Mutational analysis of a nanobody designed against a MoaD/ThiS family protein

The target is a MoaD/ThiS family protein from a Chloroflexota bacterium, with the sequence: MTIVPVHVRMFTTLVALSKTKQPSFDVEWREGMTVADIVAAEGFSEQDAEAIAAIVNSEQSESDRTLHDGDEVEFIVNLQGGAGVDSPVENPARRVDTPSGGP

The site combines strand residues Arg9, Ile55, Glu72, Glu74 and Ile76, helical Thr12 and Thr13, and loops bearing Phe11, Pro23, Ser58 to Gln60 and Asn78 to Gln80 of the target. The starting binder is a 123-residue nanobody: QVQLVESGGGLAKPGGSLRLSCVATGTISSENLKGWYRQAPGKDRELVAEIDSGRPTFYADSVKGRFTISRDDAKNAVYLQMSDLKSEDTAVYYCNIRDILRVGGRYTTQDYWGQGTRVTVSS

Modelled complex:
Amino acid sequence: MTIVPVHVRMFTTLVALSKTKQPSFDVEWREGMTVADIVAAEGFSEQDAEAIAAIVNSEQSESDRTLHDGDEVEFIVNLQGGAGVDSPVENPARRVDTPSGGP
Amino acid sequence: QVQLVESGGGLAKPGGSLRLSCVATGTISSENLKGWYRQAPGKDRELVAEIDSGRPTFYADSVKGRFTISRDDAKNAVYLQMSDLKSEDTAVYYCNIRDILRVGGRYTTQDYWGQGTRVTVSS
Repeated sequence: MTIVPVHVRMFTTLVALSKTKQPSFDVEWREGMTVADIVAAEGFSEQDAEAIAAIVNSEQSESDRTLHDGDEVEFIVNLQGGAGVDSPVENPARRVDTPSGGP
Repeated sequence: QVQLVESGGGLAKPGGSLRLSCVATGTISSENLKGWYRQAPGKDRELVAEIDSGRPTFYADSVKGRFTISRDDAKNAVYLQMSDLKSEDTAVYYCNIRDILRVGGRYTTQDYWGQGTRVTVSS
């Protein structure tokens, strides 16, 4: 029986802080593996790890979530407050994702 | 319902150029990641390039210096300018958008894929 690796993705801002330095990569799955195991393996500082949200198979998950082979795990920066992303009460004319796509 | 429409693929000679385009229909949140993947026959799909909504870009080593990714958020579009094309660039190229949403106070993602556009580089 072939074990399917866990696929990890990170938004680019986290890539620079990670040990692997890749926006996506596979991790060999083992029974009992959790989200926290991957965070620790990537060497995020405790301060940075507190700001990371984990999304497993498109649903936000806790760090102690047990993973299965073939799971897809994504790490994003956990945004607090509404000013930096789409906020339901933010003025609709103001958008944080409108900076140009160039440098 | 978001749908991705890819264009710009085709036949090129070694050293040539192509520009891939991908335009999304529907609403994309302010926090998203857009990218291009490719899959050659008999090989696994690989990441070619991606660009964050905040601007940093990533390129696979095999395309650095030859390919440039860009995005136009007003048009919900992502582009891949391919230059100095090589035969190993022959593949089906897929547009990907990963959108980050908050639903009921929790993060969720939506992953959108185009149907692919074929690039063939041959002499």

Numbering runs sequentially along each chain and follows no antibody scheme. All structures and binding effects described here come from computation rather than measurement. Each round mutates the incumbent, the best design so far.

Round 1 introduces T108H in CDR3, and the variant is computed to bind comparably to the incumbent. Histidine keeps the threonine's hydrogen bond to the backbone of target Ser58 and adds packing against target Glu59. However, the pose shifts and binder Asn96 loses its hydrogen bond to target Arg9, possibly offsetting the addition. The mutation is not retained.

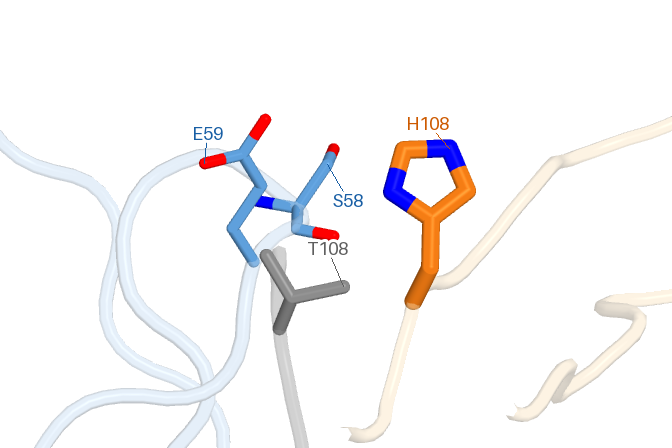
T108H beside target Ser58 and Glu59, with the old side chain gray, the new one orange and target residues blue. Throughout, dashed lines are the polar contacts of just the one model drawn; the description keeps to bonds found in a majority of the models.

Round 2 pairs R102Y with R106G in CDR3, and predicted binding is likely on par with the incumbent, which stays. Tyr102 reaches target Gln80, where arginine had no stable partner, but Gly106 gives up a hydrogen bond and most contact with target Gln60. As the binder shifts, its Thr109 trades contacts with target Ile55 and Ser58 for a hydrogen bond to Glu74.

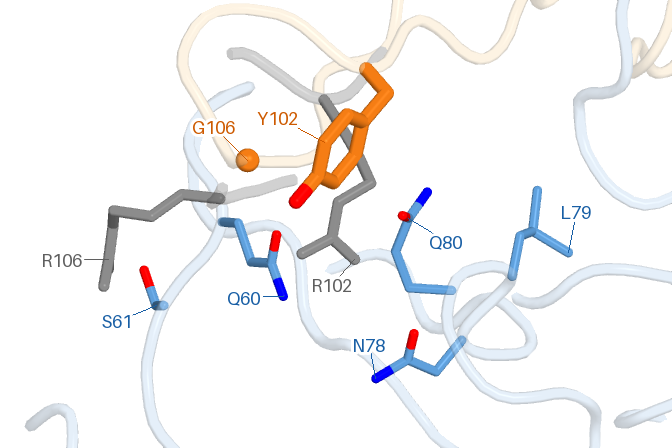
R102Y and R106G with target Gln60, Leu79 and Gln80.

In round 3, the CDR2 pair P56V and F58Y is predicted to be binding-neutral. Valine extends the proline's packing from target Thr12 to Thr13, while tyrosine stays against target Pro23 and replaces packing on Gln22 with a hydrogen bond. Hydrogen bonds to target Arg9 and Ser58 disappear elsewhere, and neither mutation is kept.

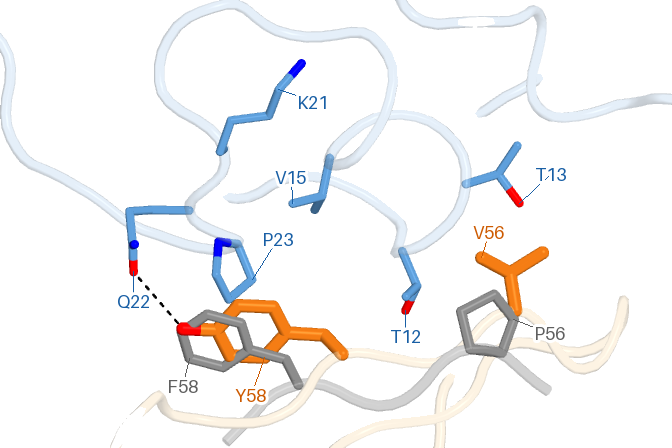
P56V and F58Y with target Thr12, Thr13, Gln22 and Pro23.

Round 4 tests D52V in CDR2, a form modelled to perform worse against the target than the incumbent. Asp52 rests against target Thr12 and hydrogen-bonds to its backbone. A valine side chain cannot accept that bond, which may explain why no reliable binding geometry emerges. Aspartate stays.

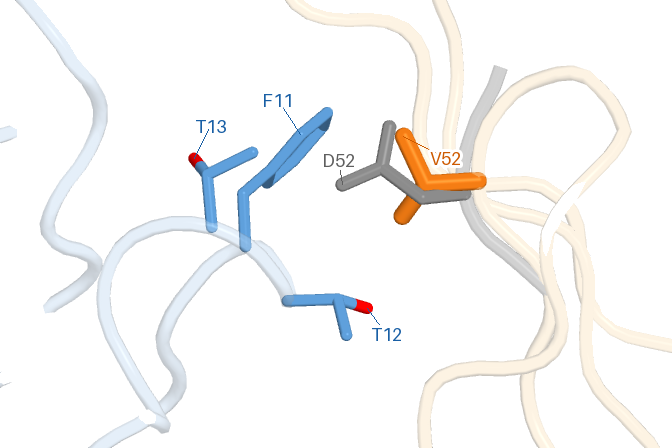
D52V overlaid on the earlier pose, near target Phe11, Thr12 and Thr13.

The round 5 binder, carrying E50M in CDR2 and T108A in CDR3, is computed to bind less favorably and is dropped. In the incumbent, Glu50 lies against target Pro23 and Thr108 hydrogen-bonds to the backbone of target Ser58. Both replacements remove polar groups, but the variant cannot be placed confidently and the cost cannot be assigned to either.

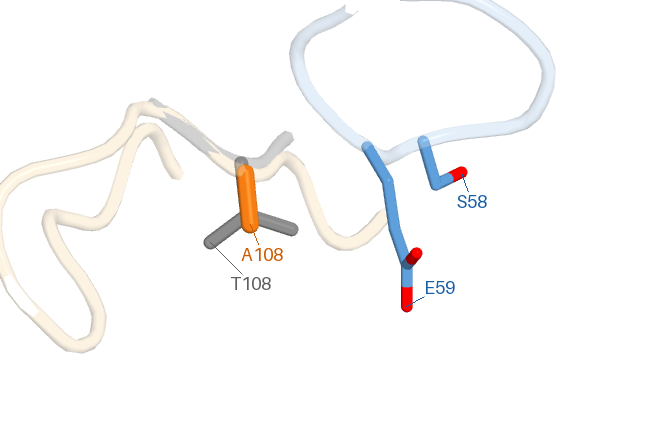
T108A with target Ser58 and Glu59.

Round 6 makes R106K in CDR3, with predicted affinity likely level with the incumbent. Lysine keeps the charge but only grazes target Gln60, and the shifted pose loses contacts with target Arg9, Ile55 and Ser58. Together with round 2, this suggests that the arginine's hydrogen bond to Gln60 is dispensable. The starting design remains the incumbent.

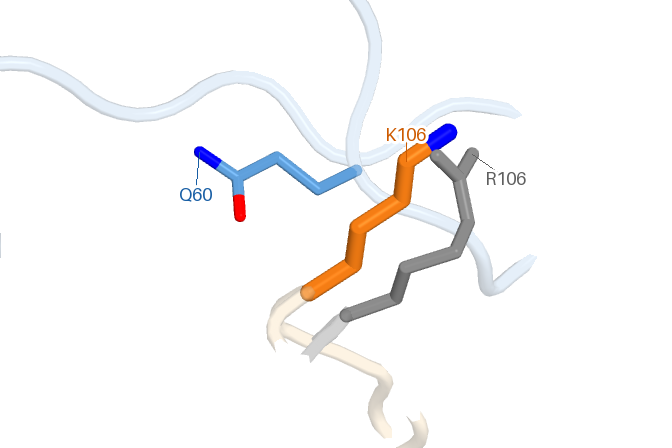
R106K near target Gln60, with the old binder overlaid on the new pose.

Round 7 combines R102Y, V103F, T108H and T109R in CDR3, and the set is a predicted gain for binding. Arg109 preserves the threonine's packing on target Ile55 and its backbone pairing with Ser58. It adds another hydrogen bond to Ser58 and salt bridges to target Glu72 and Glu74, despite lying near the target's positive Arg9. His108 exchanges a bond to Ser58 for one to target Glu59, while Tyr102 and Phe103 make no lasting contact. Since T108H alone is neutral, matching the acidic pair with arginine is a plausible cause, although no variant isolates it. All four mutations carry forward.

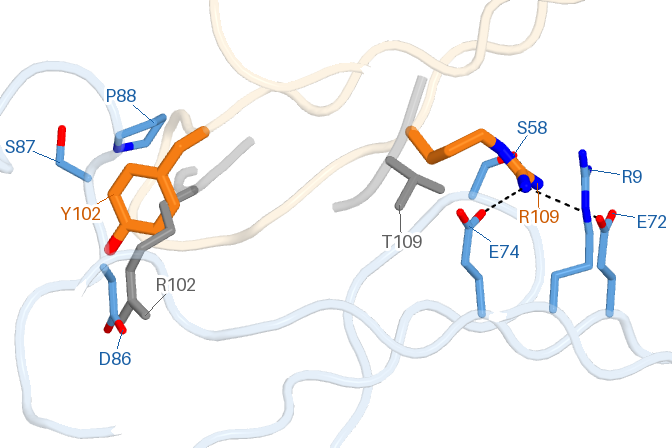
T109R and R102Y with target Arg9, Ser58, Glu72, Glu74 and Ser87.

In round 8, the form with E50F in CDR2 and N96E in CDR3 is predicted to perform worse than the new incumbent. Glu50 makes only glancing contacts, and Phe50 finds no stable one. Asn96 hydrogen-bonds to target Arg9, yet glutamate loses that contact despite its complementary charge. The pose moves, packing on target Thr13, Pro23 and Leu79 is lost, and the pair is discarded.

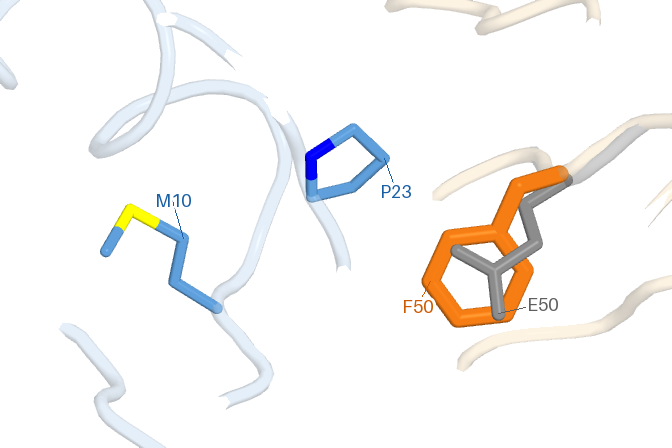
E50F near target Met10 and Pro23, with the old binder overlaid on the new pose.

Round 9 places Y102F, Y107P, R109Y and D111S in CDR3, and computed binding is far less favorable, with no dependable pose. In the incumbent, Tyr107 covers target Ala53, Ile55 and Ile76 and pairs with the backbone of Gln60; proline has neither the aromatic ring nor a backbone NH. R109Y and D111S also remove salt bridges to target Glu72, Glu74 and Arg9. Any of these losses could contribute, and nothing is retained.

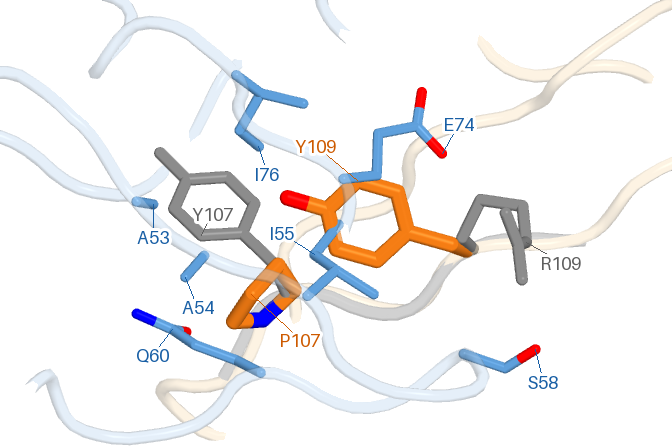
Y107P and R109Y overlaid on the earlier pose, with target Ile55, Gln60, Glu74 and Ile76.

Round 10 makes D111E in CDR3, and the prediction is that the binder is likely much tighter. Like aspartate, glutamate forms a salt bridge with target Arg9 and sits near the like-charged target Glu72. The pose shifts and binder Arg109 loses one hydrogen bond to target Ser58, so the contacts do not explain the large gain. The extra methylene may allow better salt-bridge geometry. Glu111 joins the incumbent.

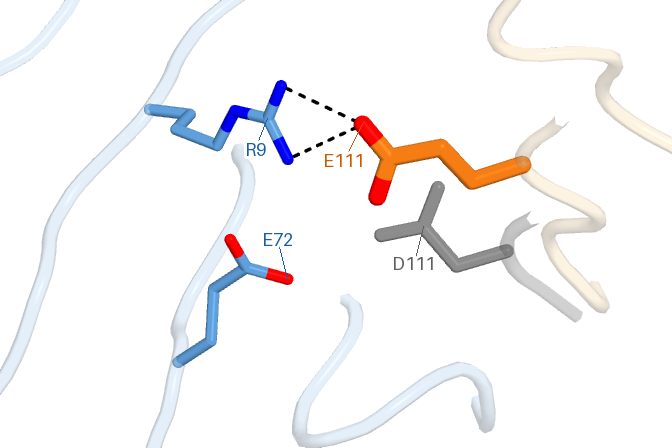
D111E with target Arg9 and Glu72.

In round 11, E31M in CDR1 with the CDR3 reversion Y102R is expected to be binding-neutral. Methionine packs against target Leu79, which glutamate only brushes. Arg102 exchanges the tyrosine's contact with target Gln80 for backbone hydrogen bonding to Ser87, and binder Phe103 meets target Val89. The added contacts bring no evident benefit, and the incumbent stands.

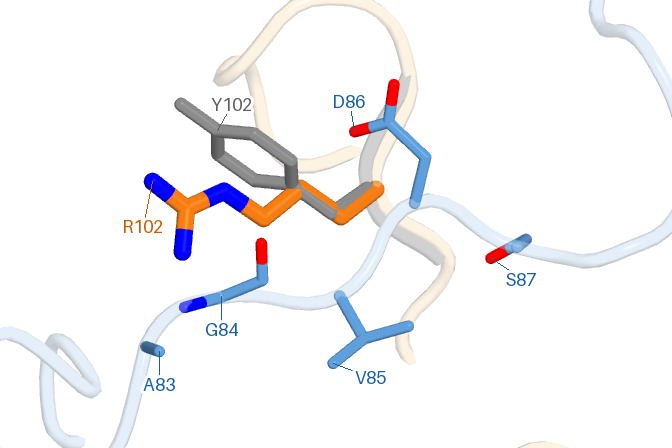
Y102R near target Asp86 and Ser87, with the old binder overlaid on the new pose.

Round 12 tests G105P in CDR3, and this form is modelled to perform worse against the target. Both residues only skim target Gln60, but the pose changes and binder His108 loses its hydrogen bond to target Glu59. Proline may restrict a loop conformation that glycine permits. Glycine is kept.

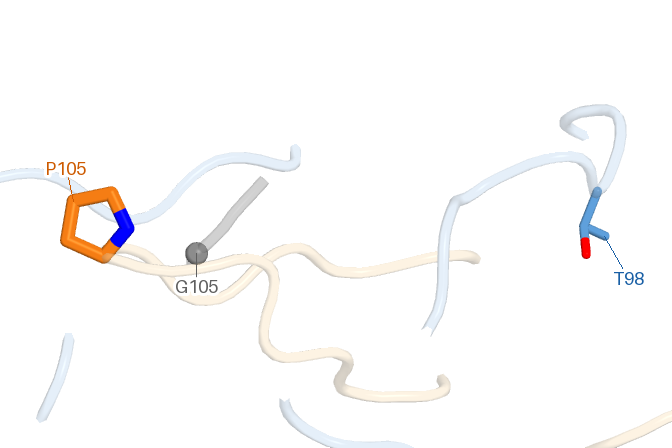
G105P with target Thr98.

The round 13 binder, carrying R98W and R109Y in CDR3, is computed to bind far less favorably. Both arginines form salt bridges with target Glu74, and Arg109 also pairs with target Glu72. With bulky, uncharged rings in their place, no convincing complex is found, consistent with this acidic patch favoring positive partners. Both arginines stay.

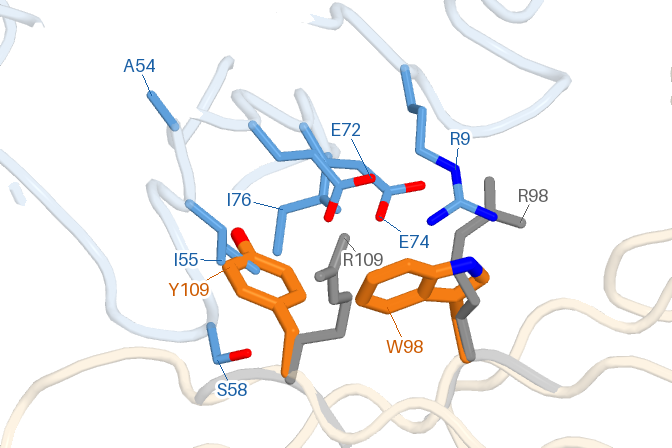
R98W and R109Y overlaid on the earlier pose, with target Arg9, Glu72 and Glu74.

Round 14 joins N32T in CDR1 with F58G in CDR2, and predicted binding is likely much looser, with the placement uncertain. Asn32 has only marginal contact with target Phe11, whereas Phe58 lies against target Pro23. Losing that ring-on-proline packing is a reasonable explanation, though the mutations are not tested separately. Neither is adopted.

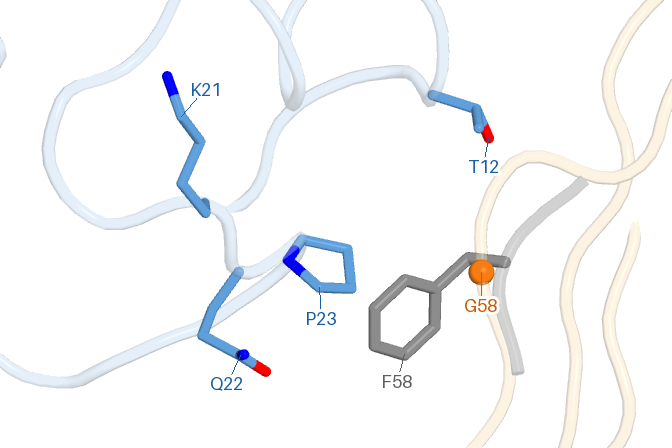
F58G overlaid on the earlier pose, with target Gln22 and Pro23.

In round 15, E31M in CDR1 with P56V in CDR2 is a predicted gain for binding. Met31 turns the glutamate's marginal contacts into packing on target Phe11 and Leu79, a nonpolar surface suited to methionine. Val56 keeps the proline's contacts with target Thr12 and Thr13. In the adjusted pose, binder Asp52 settles against target Phe11 and Thr12, and binder Phe58 against target Gln22. Each mutation has appeared in a neutral pair, so the benefit may depend on context. Both carry forward.

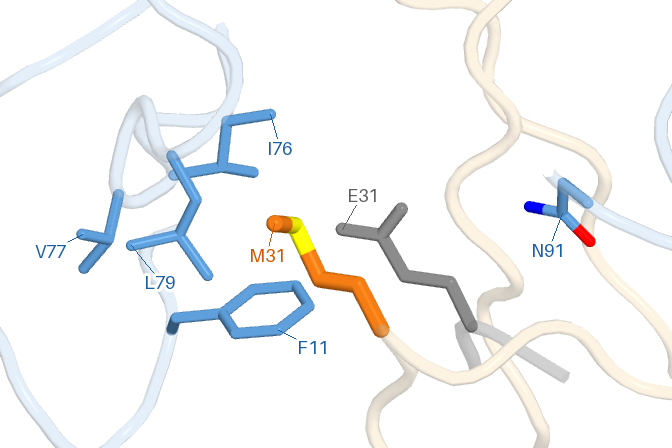
E31M with target Phe11, Ile76, Val77 and Leu79.

In round 16, the form with L33F in CDR1 and S53Q in CDR2 is predicted to perform worse than the incumbent. Phe33 contacts target Phe11 as leucine does, while position 53 moves its faint contact from Phe11 to target Asn91. The larger side chains may displace binder Asp52, which gains a hydrogen bond to target Thr12 but loses its Phe11 packing and its bonds to the Thr12 and Thr13 backbone. The pair is dropped.

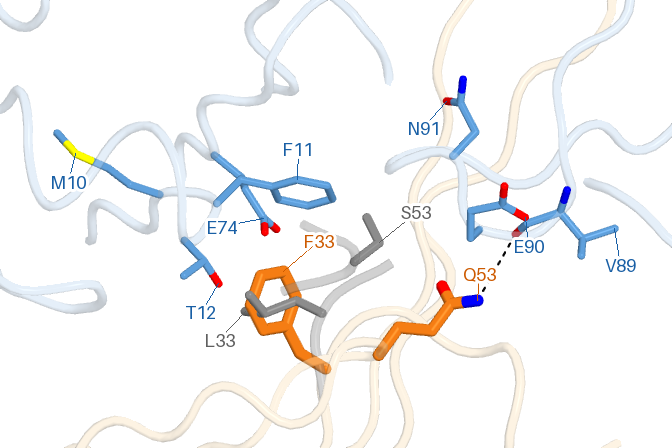
L33F and S53Q with target Phe11, Thr12 and Asn91.

The best design overall comes from round 15 and is predicted to bind far better than the start, with a confidently modelled interface. It carries E31M, P56V, R102Y, V103F, T108H, T109R and D111E, giving the sequence: QVQLVESGGGLAKPGGSLRLSCVATGTISSMNLKGWYRQAPGKDRELVAEIDSGRVTFYADSVKGRFTISRDDAKNAVYLQMSDLKSEDTAVYYCNIRDILYFGGRYHRQEYWGQGTRVTVSS

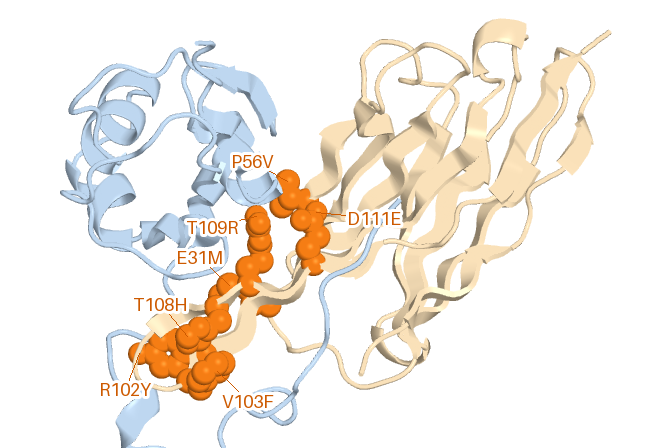
The final complex, with the target pale blue, the binder pale orange and side chains that differ from the start as orange spheres.

The predictions favor a CDR3 that matches the target's charged strands: arginines at binder positions 98 and 109 facing the Glu72 and Glu74 patch, and glutamate rather than aspartate at 111 facing Arg9, the only gain traced to a single mutation. Binder Tyr107 covers target Ala53, Ile55 and Ile76, while the backbones of 107 and 109 pair with target Gln60 and Ser58.

Around target Phe11, the favored binder offers nonpolar Met31, Leu33 and Ile100. It also places a hydrogen-bond acceptor, Asp52, at the backbone of target Thr12 and Thr13, with Val56 alongside, and an aromatic residue at 58 against target Pro23. Binder positions 102 and 106 appear tolerant. The predictions disfavor valine at 52 and proline at 105 and, on the evidence of combined mutations, removing the CDR3 salt bridges or the rings at 58 and 107, placing nonpolar residues at 50, and enlarging 33 and 53 together.